# Designing a minibinder against a ribonuclease P protein

The target was the ribonuclease P protein component from the Patescibacteria group.

Target sequence: MLPRKNRVSKKDFPPPHKQGLRVFLQLFSVVVYKNDTCPRVAVVVSKKTAKTAIMRNRIRRRVYSATSSFYTNFAFSATIVFYPKKEVSTVLFSVLKTEIETAFKKAKLL

Starting minibinder: PINFEDYDAYALEYPYGDKIDTYYALAEDGDKYYFKYNDGDNYLFAKISKSTYDKLVEEFLDF

Predicted starting complex, target first:
Amino acid sequence: MLPRKNRVSKKDFPPPHKQGLRVFLQLFSVVVYKNDTCPRVAVVVSKKTAKTAIMRNRIRRRVYSATSSFYTNFAFSATIVFYPKKEVSTVLFSVLKTEIETAFKKAKLL
Amino acid sequence: PINFEDYDAYALEYPYGDKIDTYYALAEDGDKYYFKYNDGDNYLFAKISKSTYDKLVEEFLDF
Repeated sequence: MLPRKNRVSKKDFPPPHKQGLRVFLQLFSVVVYKNDTCPRVAVVVSKKTAKTAIMRNRIRRRVYSATSSFYTNFAFSATIVFYPKKEVSTVLFSVLKTEIETAFKKAKLL
Repeated sequence: PINFEDYDAYALEYPYGDKIDTYYALAEDGDKYYFKYNDGDNYLFAKISKSTYDKLVEEFLDF
């Protein structure tokens, strides 16, 4: 689980006029919003993606765990919102982490 | 054939709630490159050169 300071709360959502950069990968898409505070991550999992709360929480935990090691190496602070596909619940963790690293490099976070 | 959602590599969007007012996308399908624009009233889908694509990626990264 990410530290509380690295999770997005409702009050931390971007202002209405702020653009996001979306990057598309096979396991998820992710939107990056530049901020001036610290790295923050949210994971949005719809019921269409996973029917049960247990499965949705498994996807969230896997994404949070796979992102935390990258924060100290980010080139800029950002609010990062993941939209995972259902396959995130079952792929090898190393595959998920590699896809996340690729997304961060594409967005110039790394 | 191009499917916007399957081949988009980058998009700029205004992500307010569950509504997007304006959507710019760059798509890559092998050696073919595309630009997409949609503001609800105006739609553009255009094949672009690799050099134009690379320039637009740099613009997108300056978000």

All structures and binding outcomes described here were computed, not measured.

## A9Y, E13D and F63W

In the binder's first strand, Ala9 and Glu13 made backbone hydrogen bonds to the target's Phe24 and Gly20, and Glu13 formed a salt bridge with its Arg22. The C-terminal Phe63 lay against target residues Leu21, Val32, Lys34 and Phe76.

Predicted binding was much weaker, so the starting design remained the baseline. The mutant could not be placed reliably. Tyrosine may have crowded the paired strands, or the shorter aspartate may have strained the salt bridge.

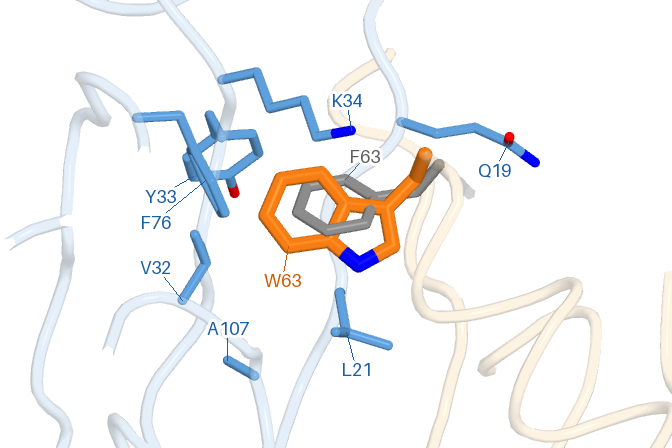
F63W on the baseline pose near target Leu21, Val32 and Lys34, with the old side chain gray, the new one orange and target residues blue. Only one of the repeated predictions is pictured each time, with dashes for its possible hydrogen bonds; the discussion ignores those that don't recur across predictions.

## Y10I, Y16K and F60Y

The binder's Tyr10 touched the target's Val23, and Phe60, in the binder's helix, touched its Leu21. Tyr16 had no persistent partner.

The modelled interaction got weaker, and the substitutions were dropped. No dependable pose emerged, though altering two aromatic rings that met hydrophobic target residues was a plausible cause.

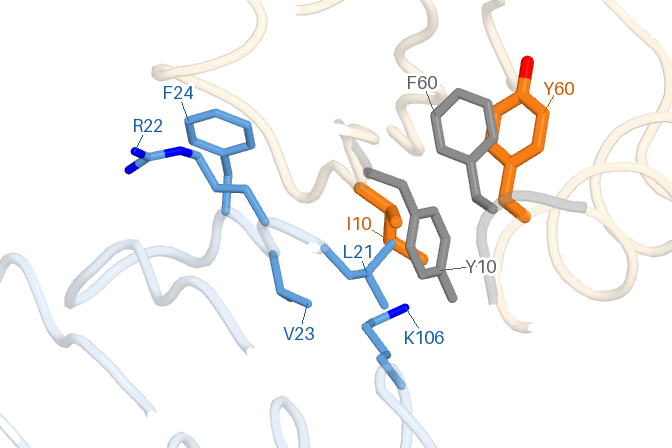
Y10I and F60Y near the target's Leu21, Val23 and Lys106.

## F63W

This mutant enlarged only the terminal ring, which rested on the target's Leu21, Val32, Lys34 and Phe76.

Predicted binding was essentially unchanged, and the baseline stood. Trp63 reached the target's Gln19 and Gly20 as well, and hydrogen-bonded to the Val32 backbone, but lost a backbone bond to Lys34. Its tolerance here pointed to A9Y or E13D as the trouble in the first mutant.

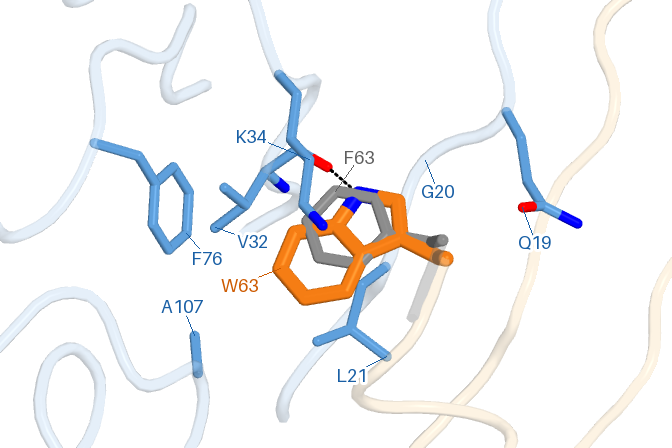
F63W beside the target's Gln19, Leu21, Val32 and Phe76.

## P15R

Pro15, in the binder's first strand, only grazed the target's Lys18.

With arginine, predicted binding was stronger, and this became the baseline. Arg15 made backbone hydrogen bonds with the target's His17 and Lys18 and lay against its Pro14 and Tyr33. Proline has no amide hydrogen to donate, so replacing it probably let the strand pairing extend, while the long side chain found additional surface.

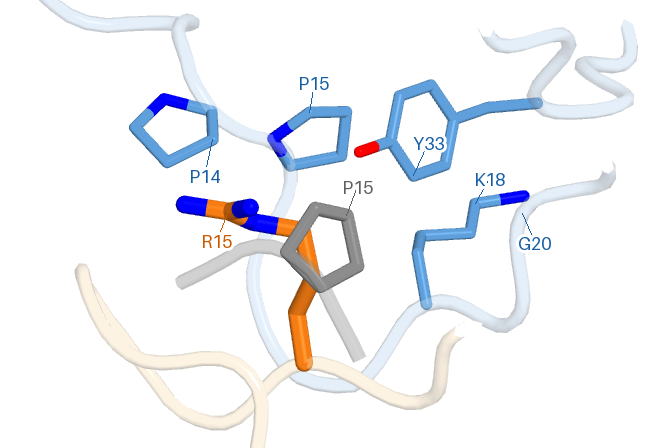
P15R among the target's Pro14, Lys18 and Tyr33.

## A9G, A11M and F63W

The binder's Ala9 and Ala11 paired with the backbone of the target's Phe24 and Arg22, with Ala11 also touching Phe24. Phe63 occupied the patch around the target's Leu21 and Val32.

The modelled interaction strengthened, and all three were carried forward. The pairing at both positions survived, Met11 lay against both Arg22 and Phe24, and Trp63 again spread to the target's Gln19 and Gly20. Elsewhere, binder Glu13 gained contact with target Gly20 and Val31, while Arg15 lost its bond to target His17. Since F63W alone had been neutral, the strand substitutions were the likelier source of the gain.

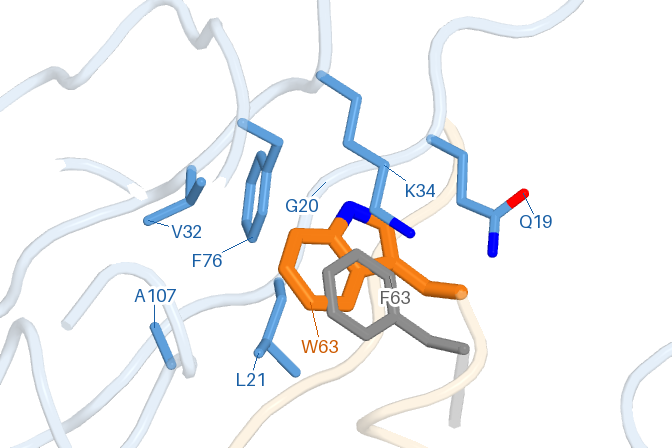
F63W near the target's Gly20, Leu21, Val32 and Lys34.

## T22W and L61M

Thr22, in the binder's second strand, had no lasting contact with the target. Leu61, in the helix, touched the target's Ala107 and Lys108.

Predicted binding stayed about level, and neither substitution was kept. Trp22 found no steady partner, while Met61 traded Ala107 for the target's Leu21, apparently exchanging one hydrophobic contact for a comparable one.

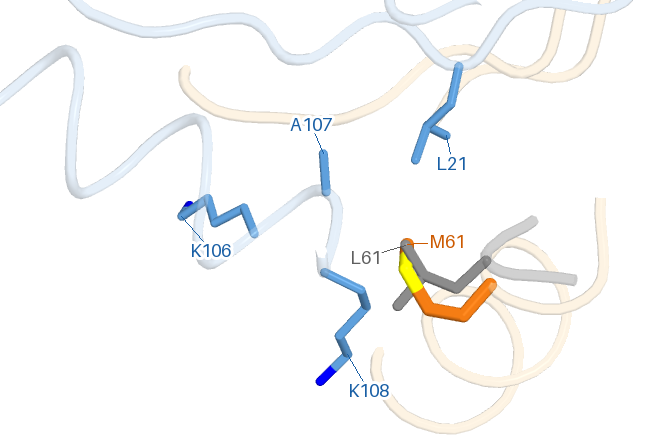
L61M beside the target's Leu21, Ala107 and Lys108.

## Y14N, Y16L, D21T and Y43S

By this point the binder's Tyr14 rested on the target's Gln19, and Tyr16 on its Pro15 and His17. Binder Asp21 hydrogen-bonded to that histidine, while Tyr43 made no regular target contact.

This mutant had stronger predicted binding and became the baseline. Asn14 hydrogen-bonded to Gln19, Leu16 kept the tyrosine's partners, Thr21 merely brushed His17, and Ser43 stayed out of the interface. The pairing of two side-chain amides may have helped, but no substitution was tested alone.

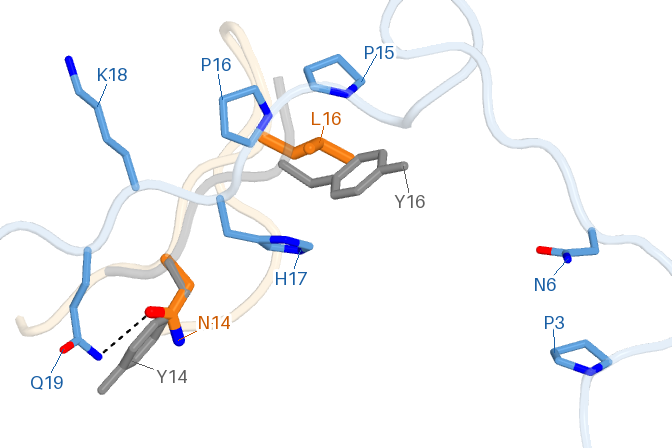
Y14N and Y16L near the target's Pro15, His17 and Gln19.

## G9Y, M11W, L16Y and W63M

The binder's Gly9 and Met11 paired with the target's Phe24 and Arg22, and Leu16 touched its Pro15 and His17. Trp63 covered the patch around target Leu21.

The modelled interaction became far weaker, with no trustworthy pose, and the baseline was retained. Tyrosine at position 9 had now appeared in two much weaker mutants, hinting at limited room, although the bulk of Trp11 or the loss of the terminal ring could equally have mattered.

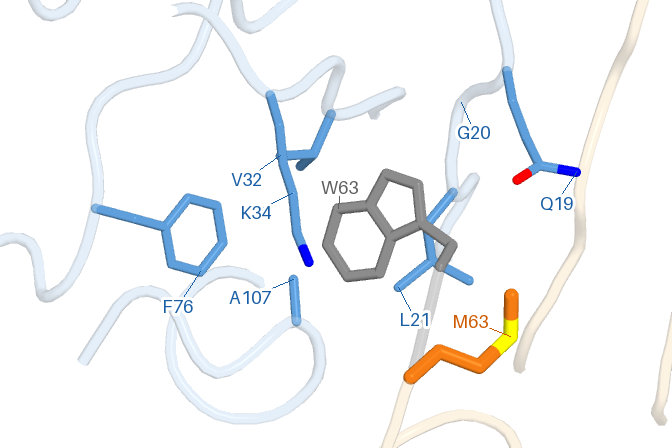
W63M on the baseline pose, near the target's Leu21, Val32 and Phe76.

## L12I, N14S, F60Q and W63E

The binder's Leu12 and Asn14 both contacted the target's Gln19, while Phe60 and Trp63 both touched its Leu21.

Predicted binding weakened sharply, and the mutant was discarded without a reliable placement. Glutamine and glutamate would have put polar groups against a leucine previously covered by aromatic rings, a likely penalty, though the strand substitutions could have contributed.

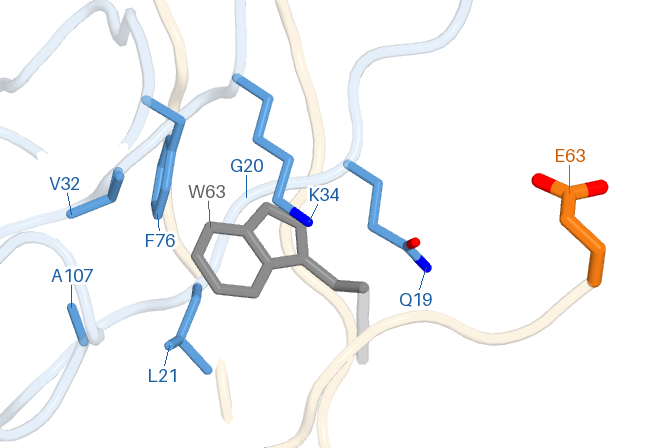
W63E on the baseline pose, near the target's Leu21, Val32 and Lys34.

## Y10S

The binder's Tyr10 lay against the target's Val23 and Lys106.

This substitution alone made predicted binding much weaker and was rejected. The complex could no longer be modelled with confidence. Serine is presumably too small to cover the valine or reach the lysine, and it favors strand conformations less than tyrosine does.

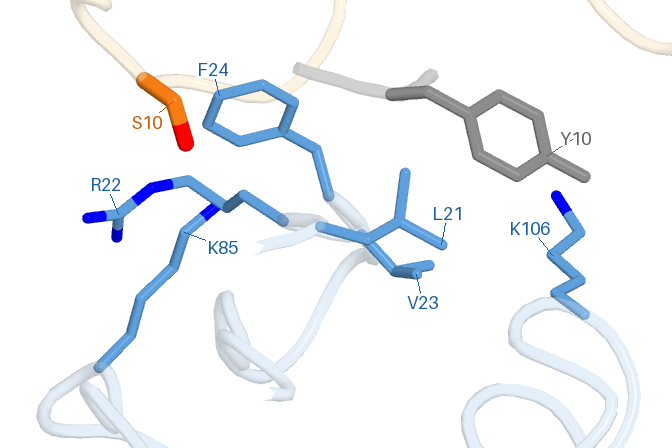
Y10S on the baseline pose, near the target's Val23 and Lys106.

## L16Y and W63Y

The binder's Leu16 touched the target's Pro15 and His17. Trp63 contacted target residues Gln19, Gly20, Leu21, Val32, Lys34 and Phe76.

The modelled interaction grew stronger, giving a new baseline. The restored Tyr16 kept the same partners. Tyr63 gave up packing against Val32 and Phe76, but its side chain hydrogen-bonded to the Val32 backbone and its own backbone bonded to Lys34. Binder Tyr10 also reached target Leu21. A ring with a polar tip may suit this patch of hydrophobic side chains and accessible backbone, though Tyr16 could share the credit.

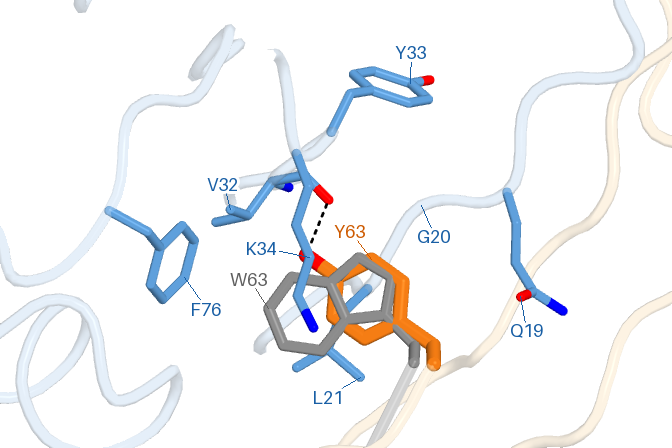
W63Y among the target's Gln19, Leu21, Val32 and Lys34.

## E5K, Y10K, E13R and R15K

The binder's Glu5, in a loop, skimmed the target's Phe24 and Lys85, and Tyr10 covered its Leu21, Val23 and Lys106. Glu13 formed the salt bridge to target Arg22. Arg15, also near that arginine, touched and hydrogen-bonded to target Tyr33.

Predicted binding was far weaker, and the baseline held. No convincing pose was found. Added positive charge facing an already basic target was probably unfavorable, particularly opposite Arg22, and losing Tyr10 had been costly even alone.

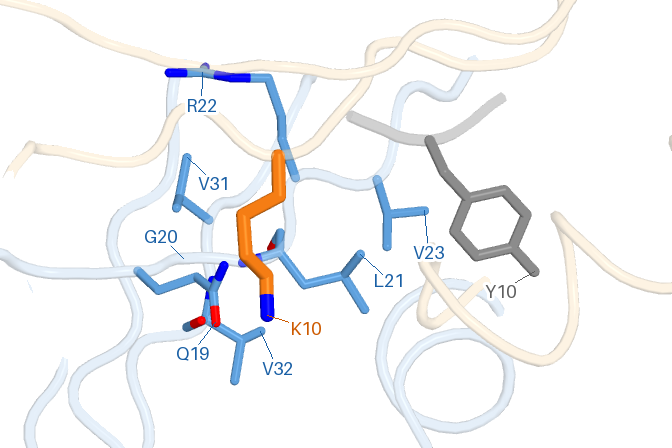
Y10K on the baseline pose, near the target's Leu21, Arg22 and Val23.

## Y16K and Y63F

The binder's Tyr16 rested on the target's Pro15 and His17, while Tyr63 touched its Gln19, Gly20, Leu21 and Lys34 and bonded to the Val32 backbone.

The modelled interaction weakened greatly, so neither substitution was adopted. Lys16 retained only His17. Phe63 returned to packing against Val32 and the target's Phe76, without the hydroxyl bond or the contacts with Gln19 and Gly20. Losses at either end of the interface could have been responsible.

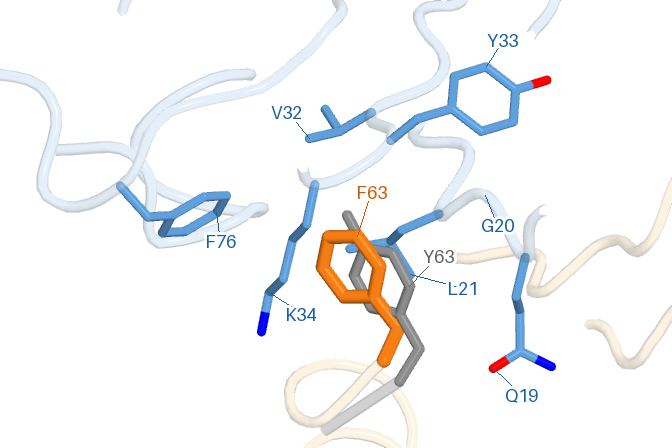
Y63F beside the target's Gln19, Gly20, Val32 and Phe76.

## G9A, M11A, N14Y and Y63F

These substitutions restored four starting residues. In the baseline, Gly9 paired with the target's Phe24, Met11 lay against its Arg22 and Phe24, Asn14 bonded to its Gln19, and Tyr63 to its Val32 backbone.

Predicted binding came out much weaker, and the mutant was set aside. The strands still paired, but Ala11 lost side-chain contact with Arg22 and Phe63 lost the Val32 hydrogen bond. Tyr14 still bonded to Gln19, so that bond was not unique to asparagine. Y63F, shared with the previous mutant, was a reasonable but unproven suspect.

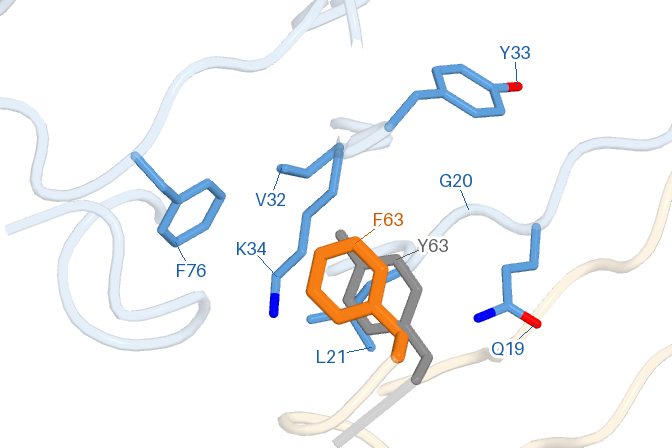
Y63F near the target's Leu21, Val32 and Lys34.

## G9A, Y10H, E13Q and R15Y

All four sites lay in the binder's first strand. Gly9 paired with the target's Phe24, Tyr10 covered its Leu21, Val23 and Lys106, Glu13 engaged its Arg22, and Arg15 its Lys18 and Tyr33.

The modelled interaction was far weaker, and the baseline was kept. With the pose uncertain, the cause could only be inferred: glutamine cannot form the salt bridge, and histidine offers less hydrophobic surface than tyrosine.

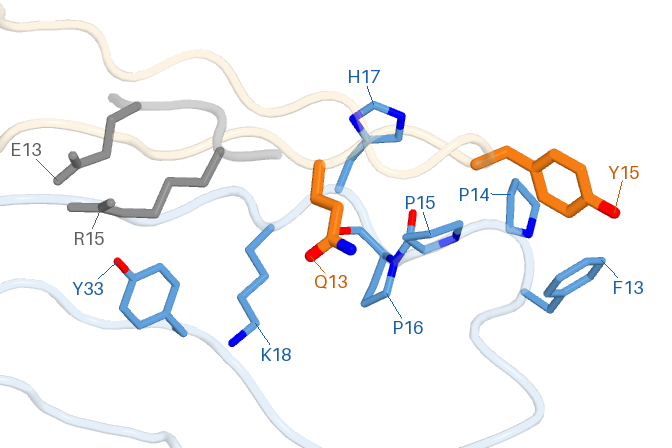
R15Y and E13Q on the baseline pose, near the target's His17, Lys18 and Tyr33.

## F4Y

Phe4, in the binder's N-terminal loop, made only glancing contact with the target's Phe24.

Adding a hydroxyl weakened predicted binding, and Phe4 stayed. Tyr4 was just as peripheral, although binder Met11 lost its packing against target Arg22. The contacts offered no clear explanation for this indirect effect.

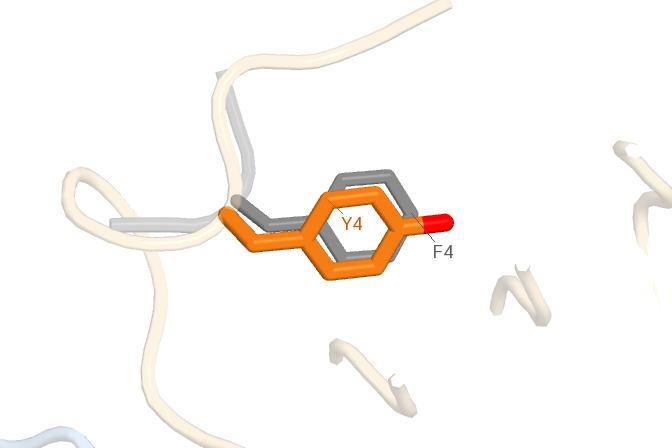
F4Y, with no target residue close enough to be drawn.

## M11Y and Y63I

The binder's Met11 lay against the target's Arg22 and Phe24, and Tyr63 hydrogen-bonded to its Val32 and Lys34.

Predicted binding became much weaker, leaving the baseline in place. The mutant had no reliable pose. A rigid ring at position 11 may fit less well than flexible methionine, and isoleucine at 63 supplies neither a ring nor a hydroxyl.

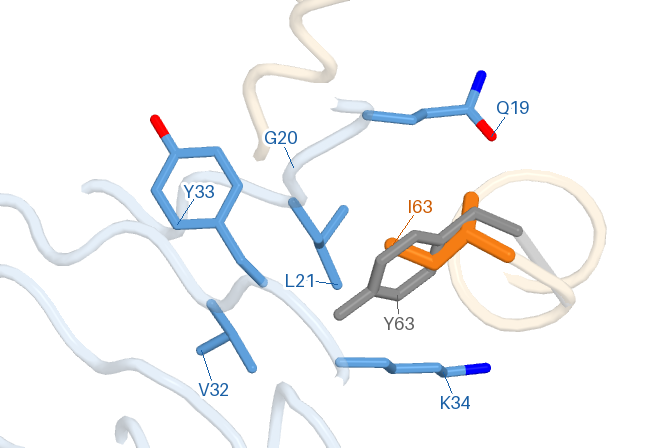
Y63I on the baseline pose, near the target's Leu21, Val32 and Lys34.

## The final design

The best design was the baseline reached with L16Y and W63Y. It differed from the start by A9G, A11M, Y14N, P15R, D21T, Y43S and F63Y, and had much stronger predicted binding and a confidently modelled interface.

Final sequence: PINFEDYDGYMLENRYGDKITTYYALAEDGDKYYFKYNDGDNSLFAKISKSTYDKLVEEFLDY

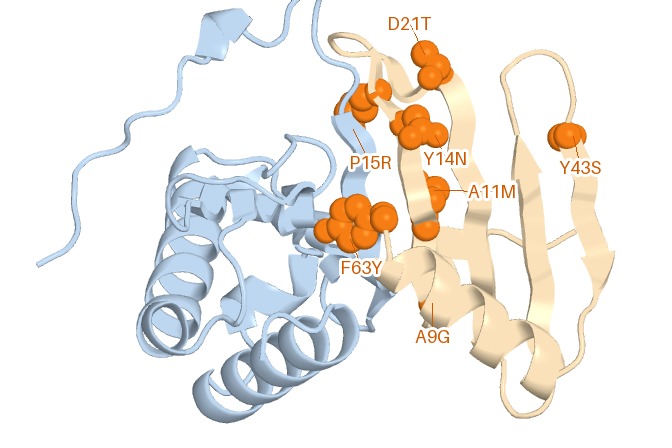
The final complex, with the target pale blue, the binder pale orange and side chains that differ from the start as orange spheres.

## What this target wants

The predictions favored a binder strand whose positions 9, 11, 13 and 15 paired with the backbone of the target's Phe24, Arg22, Gly20 and Lys18. The clearest preferences, each from a single substitution, were tyrosine over serine at 10, covering target Val23, and arginine over proline at 15, reaching target Tyr33. Combined substitutions suggested glycine at 9, methionine at 11, glutamate at 13 opposite Arg22, asparagine at 14 beside target Gln19, and tyrosine at 16 against target Pro15 and His17.

At the C-terminus, the predictions favored aromatic cover for the target's Leu21, from Phe60 and a Tyr63 that also bonded to the target's Val32 backbone. Leucine or methionine appeared acceptable at 61, and Phe4 was preferred to tyrosine despite its slight contact.

The predictions argued against shrinking Tyr10 or having proline at 15. Less conclusively, they disfavored bulky rings at 9 and 11, losing Glu13, adding lysines along the strand, and nonaromatic residues at 60 and 63.